Designing a nanobody against a YmaF family protein

A proline, following a glycine in one of the target's loops, marks the site on this YmaF family protein from Eubacteriales. Around it lie more loops and several strands.

Target sequence: MPNSINDVSQSKQQLKCTGTQTHVHEFEQSTKLAEEGDDRHNHRVAGVTSEVIPIPGTNNHVHAILSNTDFLDHHHEIGVTTGPNIPIPGTNKHVHVVSGATTIDDGHNHNFLFTTQIDSPLV

Starting nanobody (VHH) sequence: EVKLVESGGGLVQPGGSLRLSCAASGSIDIFNFIGWYRQTPGKQRDLVADINRIGLALYGDSVKGRFTISRDNTKNTVYLQMNSLKPEDTAVYYCYGLRSNARVYWGQGTQVTVSS

Folding the sequences together gives this model.
Amino acid sequence: MPNSINDVSQSKQQLKCTGTQTHVHEFEQSTKLAEEGDDRHNHRVAGVTSEVIPIPGTNNHVHAILSNTDFLDHHHEIGVTTGPNIPIPGTNKHVHVVSGATTIDDGHNHNFLFTTQIDSPLV
Amino acid sequence: EVKLVESGGGLVQPGGSLRLSCAASGSIDIFNFIGWYRQTPGKQRDLVADINRIGLALYGDSVKGRFTISRDNTKNTVYLQMNSLKPEDTAVYYCYGLRSNARVYWGQGTQVTVSS
Repeated sequence: MPNSINDVSQSKQQLKCTGTQTHVHEFEQSTKLAEEGDDRHNHRVAGVTSEVIPIPGTNNHVHAILSNTDFLDHHHEIGVTTGPNIPIPGTNKHVHVVSGATTIDDGHNHNFLFTTQIDSPLV
Repeated sequence: EVKLVESGGGLVQPGGSLRLSCAASGSIDIFNFIGWYRQTPGKQRDLVADINRIGLALYGDSVKGRFTISRDNTKNTVYLQMNSLKPEDTAVYYCYGLRSNARVYWGQGTQVTVSS
């Protein structure tokens, strides 16, 4: 079933309305280290972004990420928006920068900086 | 609500330099990315440069190597140093800020004209 962004006001009133697929990006990355001494460690995160979130007034867009890290007697969550798209010269593909900090758990958090993989369109 | 105000635009000869400033009315740390787009008549706004909270900068292909973005968190200001300006850089330059919840903030724009 096609879902139309043009029906935003109607979709707020419709229980059966689903979002429109655009494209997403996969990612996999280690966070940066946190803590000191024998407690020093990192975490790993992998997942898939949201669909496109347009930047109004531009032909550019971003994606949301909500993901969990791996478990090492604790875990963290990531909830961020990517930067704008970064075109790959000579192709029709692009990536996005992802930076921020995880949620706090076990008294600390982890910084991260990575790019997504290239865009994965529907089909 | 945080406001973004650009300054530093003007007329410059080809090969010249300008420095744009974007002053925020509040902390720029609320933005995951802050930077500049530009617009020529009849086109949508194109990314010029942006910079994240830790100072990682991204540039559009046409300005890479000529423009430098920087931020000063104590002044809540972002700068765009534009060197080796070309007529093709003529545009309205907009400051923008992107929050982690995908909300976008725009300045009013400042005109840059590169002409001999």

Numbering runs sequentially along each chain, without an antibody scheme. Every structure and outcome here reflects how a prediction model sees the interface, and none is a laboratory measurement. Each candidate is made from and compared with the baseline, the best design so far, and mutations always belong to the binder.

What does L56W do in CDR2?

Result: Predicted stability is about the same, so the baseline stays. Trp56 rests on target Val97 and Leu113 just as leucine does, and its larger ring finds no new partner.

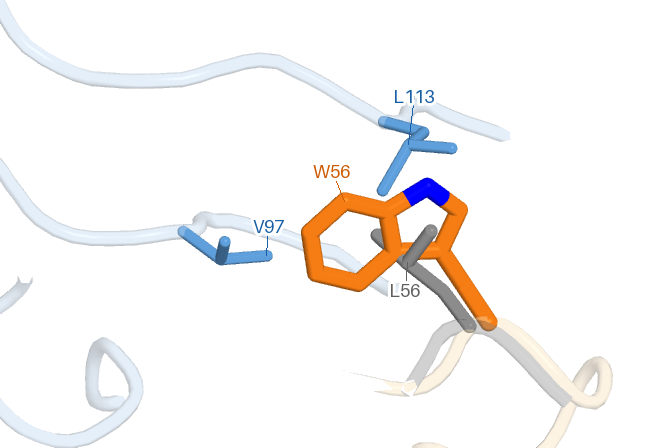
L56W beside target Val97 and Leu113, with the old side chain gray, the new one orange and target residues blue. These views use one predicted model apiece and draw its polar contacts as dashes; a bond that most other predictions lack is treated as absent in the text.

How about a smaller side chain there, with L56V?

Result: The complex is predicted to be about as stable, and Leu56 remains. Valine keeps target Leu113 but loses Val97, suggesting that this patch accepts hydrophobic side chains of quite different sizes.

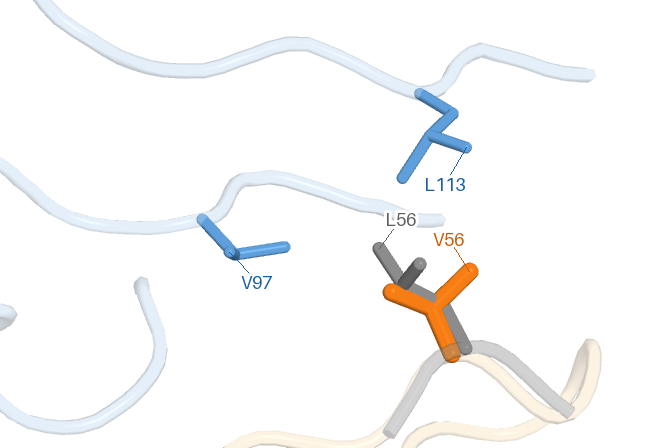
L56V with target Val97 and Leu113.

What happens with F33L+D50I, in CDR1 and CDR2?

Result: The pair is predicted to destabilize the complex greatly and is discarded. In the baseline, Phe33 lies against target Thr82, Gly83 and Val97, while Asp50 only grazes Pro84. The candidate has no reliable pose, and the two effects cannot be separated.

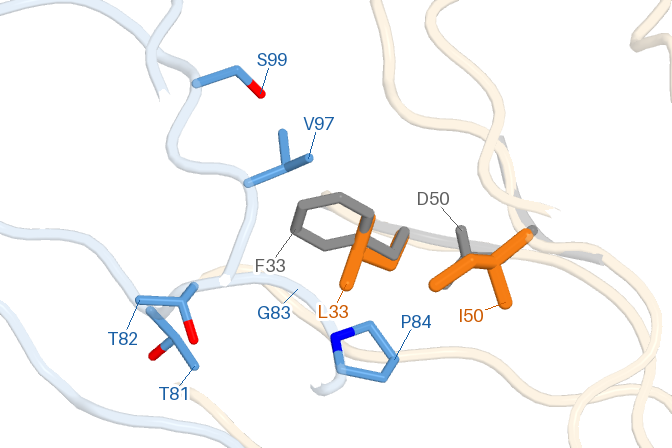
F33L+D50I overlaid on the earlier pose, near target Thr82, Gly83, Pro84 and Val97.

How does Y96P, at the start of CDR3, fare?

Result: No real change in stability is predicted, and Tyr96 stays. Tyrosine brushes target Pro84, whereas proline makes no consistent contact. Binder Leu47 picks up Pro84 and binder Val104 loses target Ile55, changes that may offset each other.

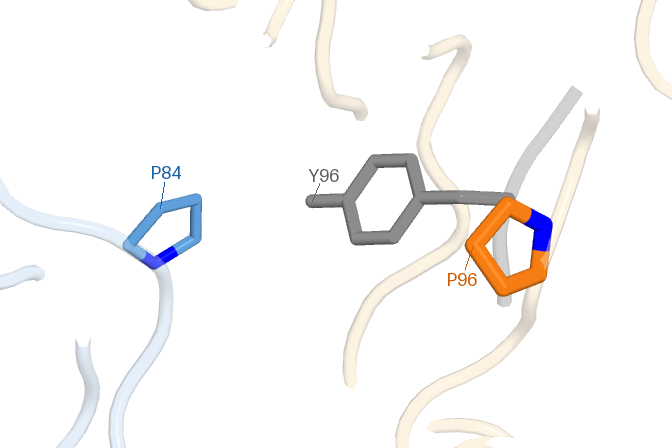
Y96P near target Pro84.

What comes of F33P+I54R, in CDR1 and CDR2?

Result: A large destabilization is predicted, so neither is kept. The mutations remove the ring lying on target Thr82, Gly83 and Val97 and the isoleucine touching Leu113, and no trustworthy pose emerges. Phe33 is a suspect, though still not tested alone.

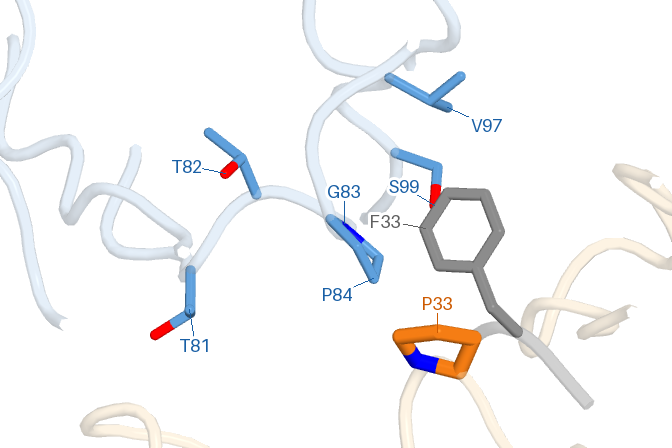
F33P with target Thr82, Gly83, Pro84 and Val97.

What does adding a hydroxyl to CDR3 with A102S do?

Result: It is predicted to leave stability much as it is, and Ala102 remains. Alanine sits against target Ile53 and Thr81. Serine keeps Ile53 and hydrogen bonds to Thr81, but those bonds may only repay the cost of shedding water.

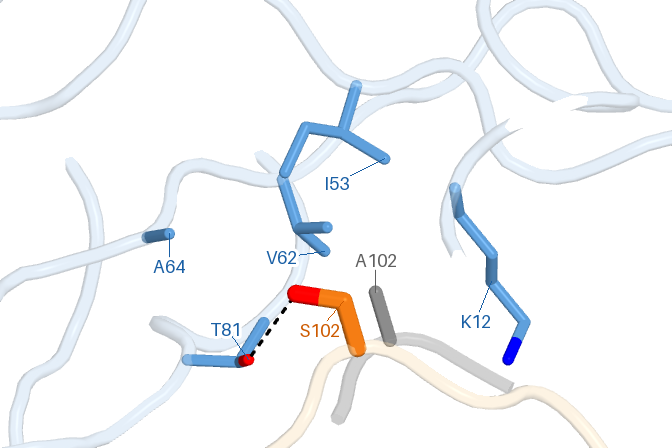
A102S among target Ile53, Val62 and Thr81.

How does the complex respond to N52D in CDR2?

Result: Its predicted stability hardly moves, so Asn52 stays. Asparagine hydrogen bonds to target Ser99, while aspartate only skims Ser99 and Leu113. That bond appears to contribute little.

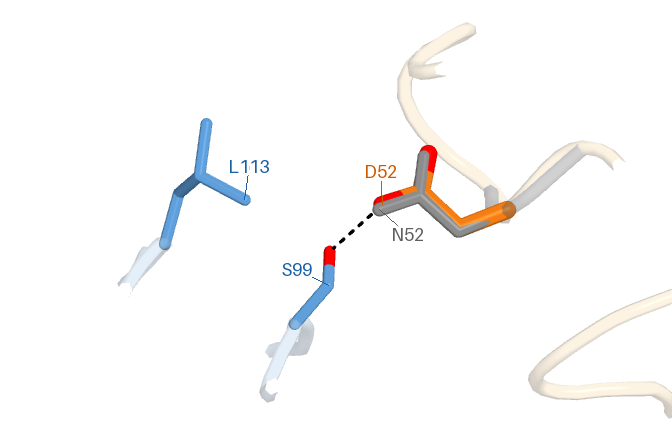
N52D near target Ser99 and Leu113, with the old binder overlaid on the new pose.

What is the effect of L58T, also in CDR2?

Result: The mutation is predicted to be neutral and is not adopted. Threonine meets target Ile86 as leucine does, so a shorter, more polar side chain seems sufficient for that contact.

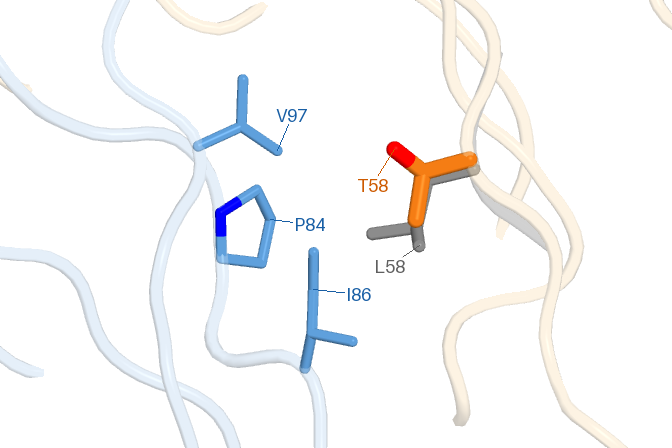
L58T with target Pro84, Ile86 and Val97.

What about L98F+V104T, both in CDR3?

Result: Together they are predicted to destabilize the complex, and the baseline holds. Leu98 lightly touches target Val62, Thr82 and Gly83, and Val104 leans on Ile55. The candidate's pose is uncertain, so added bulk at 98, added polarity at 104, or both could be responsible.

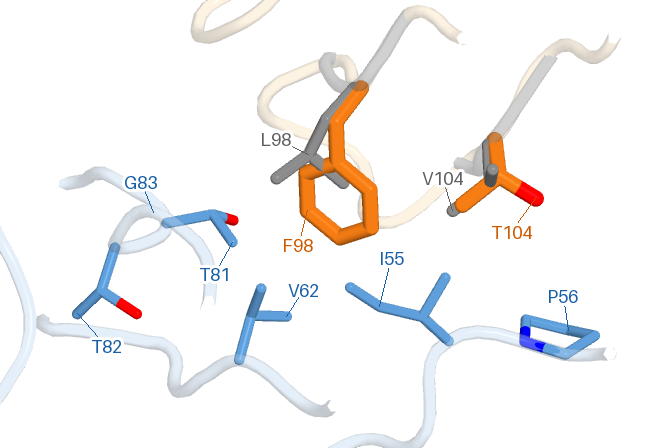
L98F+V104T overlaid on the earlier pose, near target Ile55, Val62, Thr82 and Gly83.

What does an aromatic ring do in CDR2, with L58F?

Result: Stability is predicted to stay level, and Leu58 is retained. Phenylalanine keeps target Ile86 and reaches Val97, but binder Leu56 loses Val97. The contact seems simply to change hands.

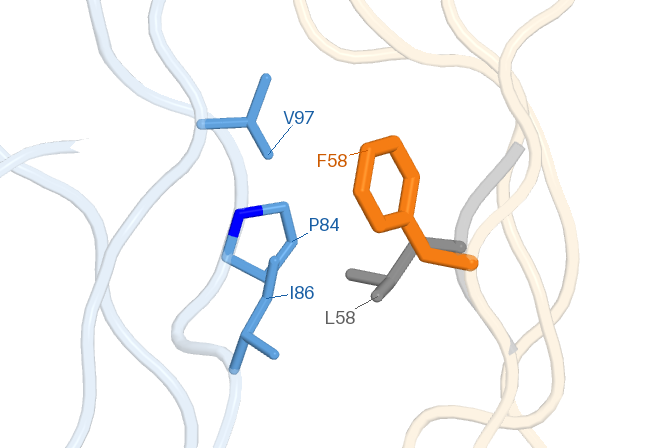
L58F beside target Ile86 and Val97.

What follows from V104I in CDR3?

Result: It is predicted to stabilize the complex greatly and becomes the baseline. Where valine touches target Ile55, isoleucine lies against Gln13 and Leu15 and forms a backbone-to-backbone hydrogen bond with Gln13. New backbone-mediated bonds also link binder Leu4 to target Gln10, binder Asn101 to target Gln14, and binder Asn32 to target Ser99.

One extra methylene is unlikely to supply so much directly. More plausibly, the longer hydrophobic side chain helps CDR3 settle alongside the target's N-terminal strand.

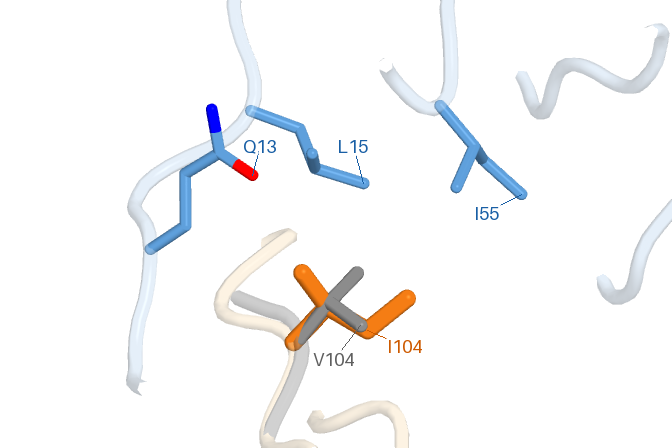
V104I with target Gln13, Leu15 and Ile55, the old binder overlaid on the new pose.

What happens when F33E puts a charge in CDR1?

Result: The prediction is a severely destabilized complex, and Phe33 stays. Its packing on target Thr82, Gly83 and Val97 gives way to no dependable pose. Glycine leaves room for a flat ring to lie near the backbone, whereas a carboxylate probably finds little there to replace water.

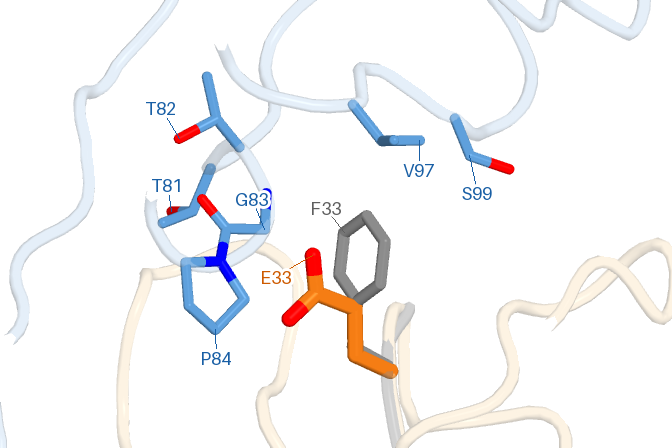
F33E overlaid on the earlier pose, near target Thr82, Gly83 and Val97.

How does D50F fare in CDR2?

Result: This mutation is predicted to destabilize the complex and is dropped. Aspartate scarcely reaches target Pro84, while phenylalanine presses against Pro84 and Ile86. The contacts do not explain the loss.

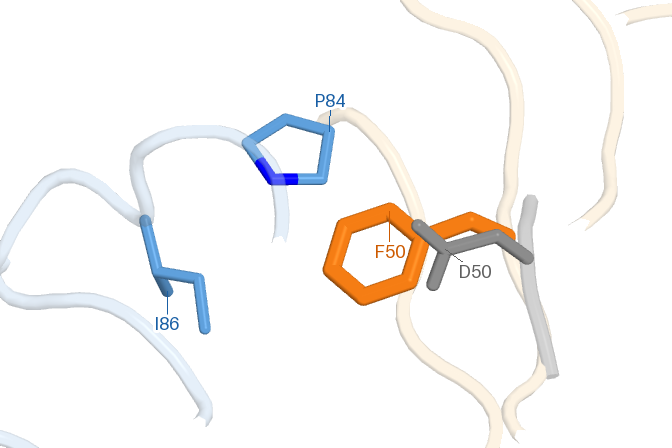
D50F with target Pro84 and Ile86.

What do N52M+L98Q do, in CDR2 and CDR3?

Result: Destabilization is predicted, so the baseline stands. Asn52, now only close to target Val97, Ser99 and Leu113, becomes a methionine resting on Val97. Gln98 trades leucine's packing on Thr81 for a hydrogen bond to the Thr82 backbone. Binder Ser100 also loses its packing on target Val80, and binder Ile104 on Gln13. CDR3 may be loosened, but neither mutation can be singled out.

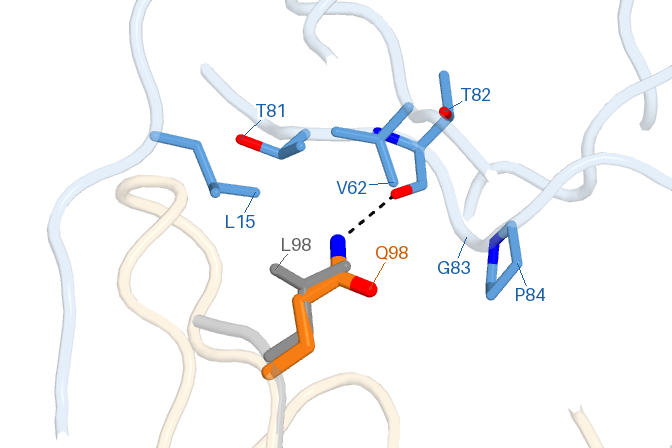
L98Q among target Leu15, Thr81 and Thr82.

How about A102F in CDR3?

Result: The complex is predicted to be destabilized, and Ala102 stays. Alanine's backbone bonds to target Leu15 and Thr81. Phenylalanine keeps the Leu15 bond, swaps the Thr81 bond for one to Gln14, and extends its packing from Thr81 to Ile53 and Ala64. However, binder Ser100 loses its backbone pairing with Thr81. As serine was tolerated earlier, bulk may be what displaces the loop.

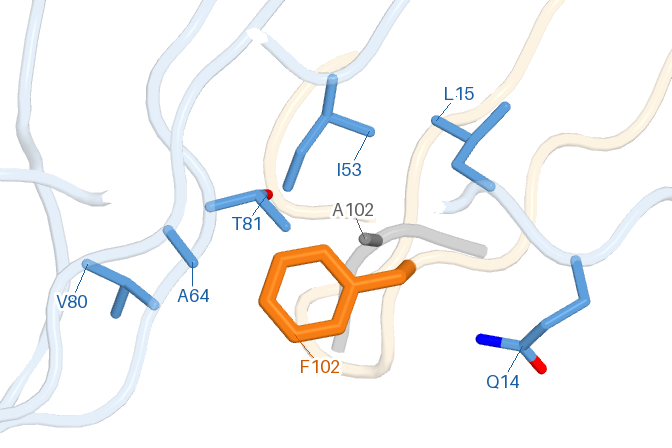
A102F with target Gln14, Leu15, Ile53, Ala64 and Thr81.

What does Y105V do at the end of CDR3?

Result: Little difference in stability is predicted, and Tyr105 remains. Tyrosine lies against target Lys12, while valine merely brushes Ser11 and Lys12, and binder Gln44 gains contact with target Asn59. The ring appears dispensable.

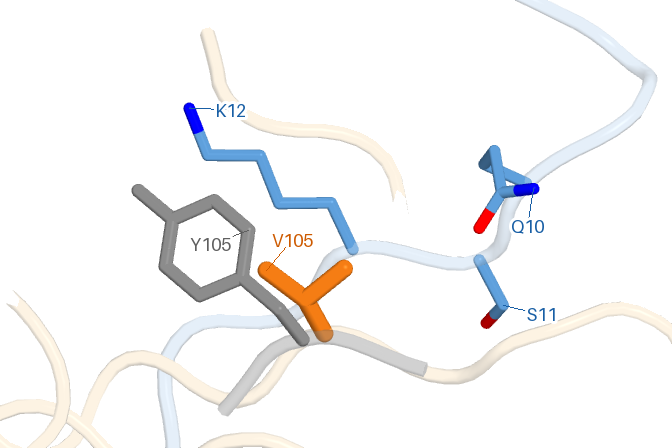
Y105V near target Ser11 and Lys12.

What is the effect of F33V in CDR1?

Result: Valine is predicted to destabilize the complex and is not kept. It touches target Pro84 instead of Thr82, Gly83 and Val97. Binder Asn32 loses its bond to the target Ser99 backbone, although binder Tyr37 gains one to Asn60. Hydrophobicity alone seems insufficient here without the ring's breadth.

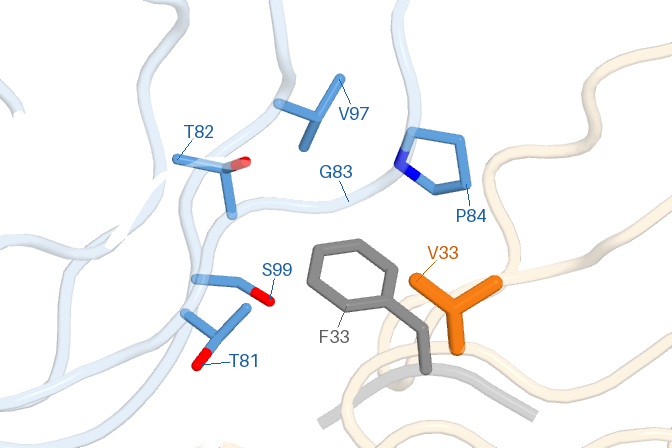
F33V with target Thr82, Gly83, Pro84 and Val97.

What comes of I54D in CDR2?

Result: It is predicted to stabilize the complex and joins the baseline. Isoleucine rests on target Leu113, while aspartate only grazes Leu113 and target Lys32. Attraction to the lysine's positive charge could help, but no salt bridge is seen, so this explanation is tentative.

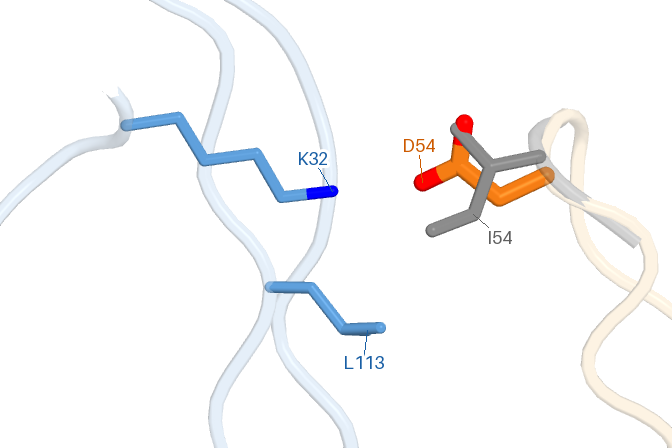
I54D near target Lys32 and Leu113.

How do L58N+R99E fare, in CDR2 and CDR3?

Result: The pair is predicted to stabilize the complex, and both are carried forward. Asn58 keeps leucine's contact with target Ile86, and Glu99, like arginine, hardly touches Thr81. Binder Leu47 loses target Pro84, and binder Arg103 loses its hydrogen bond to target Gln14. These contacts do not account for the gain, and neither mutation can claim it alone.

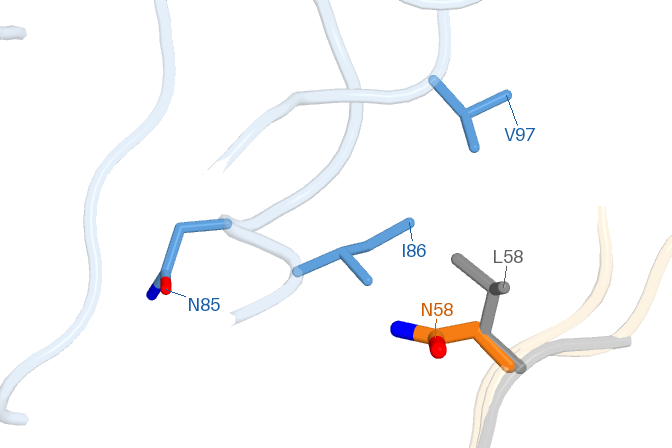
L58N with target Asn85, Ile86 and Val97.

The best design is therefore I54D+L58N+R99E+V104I. It has a confidently modelled interface and is predicted to form a far more stable complex than the starting nanobody.

Final sequence: EVKLVESGGGLVQPGGSLRLSCAASGSIDIFNFIGWYRQTPGKQRDLVADINRDGLANYGDSVKGRFTISRDNTKNTVYLQMNSLKPEDTAVYYCYGLESNARIYWGQGTQVTVSS

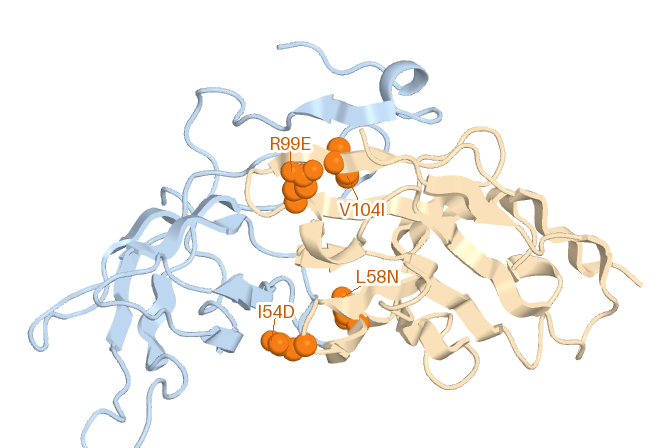
The final complex, with the target pale blue, the binder pale orange and side chains that differ from the start as orange spheres.

What, then, does this target want from a binder? The predictions favor two anchors. One is the broad ring of binder Phe33 on target Thr82, Gly83 and Val97. The other is CDR3 and the adjoining framework, with binder Ser100, Ala102, Ile104 and Trp106 pairing backbones with target Thr81, Leu15, Gln13 and Ser11, respectively. There the predictions favor hydrophobic isoleucine at 104 and a small side chain at 102. Binder Tyr37, Gln44 and Arg45 also hold the target loop from Gly57 to Asn59, though their importance is untested.

Elsewhere, the predictions favor aspartate at binder position 54, near target Lys32, and Asn58 with Glu99 as a pair. Position 56 accepts small or large hydrophobic residues, and 58, 96 and 105 tolerate change. The predictions argue against replacing Phe33 and against phenylalanine at 50 or 102, despite the extra packing it brings. They also advise caution with Leu98, which was only changed in pairs, each predicted to be less stable.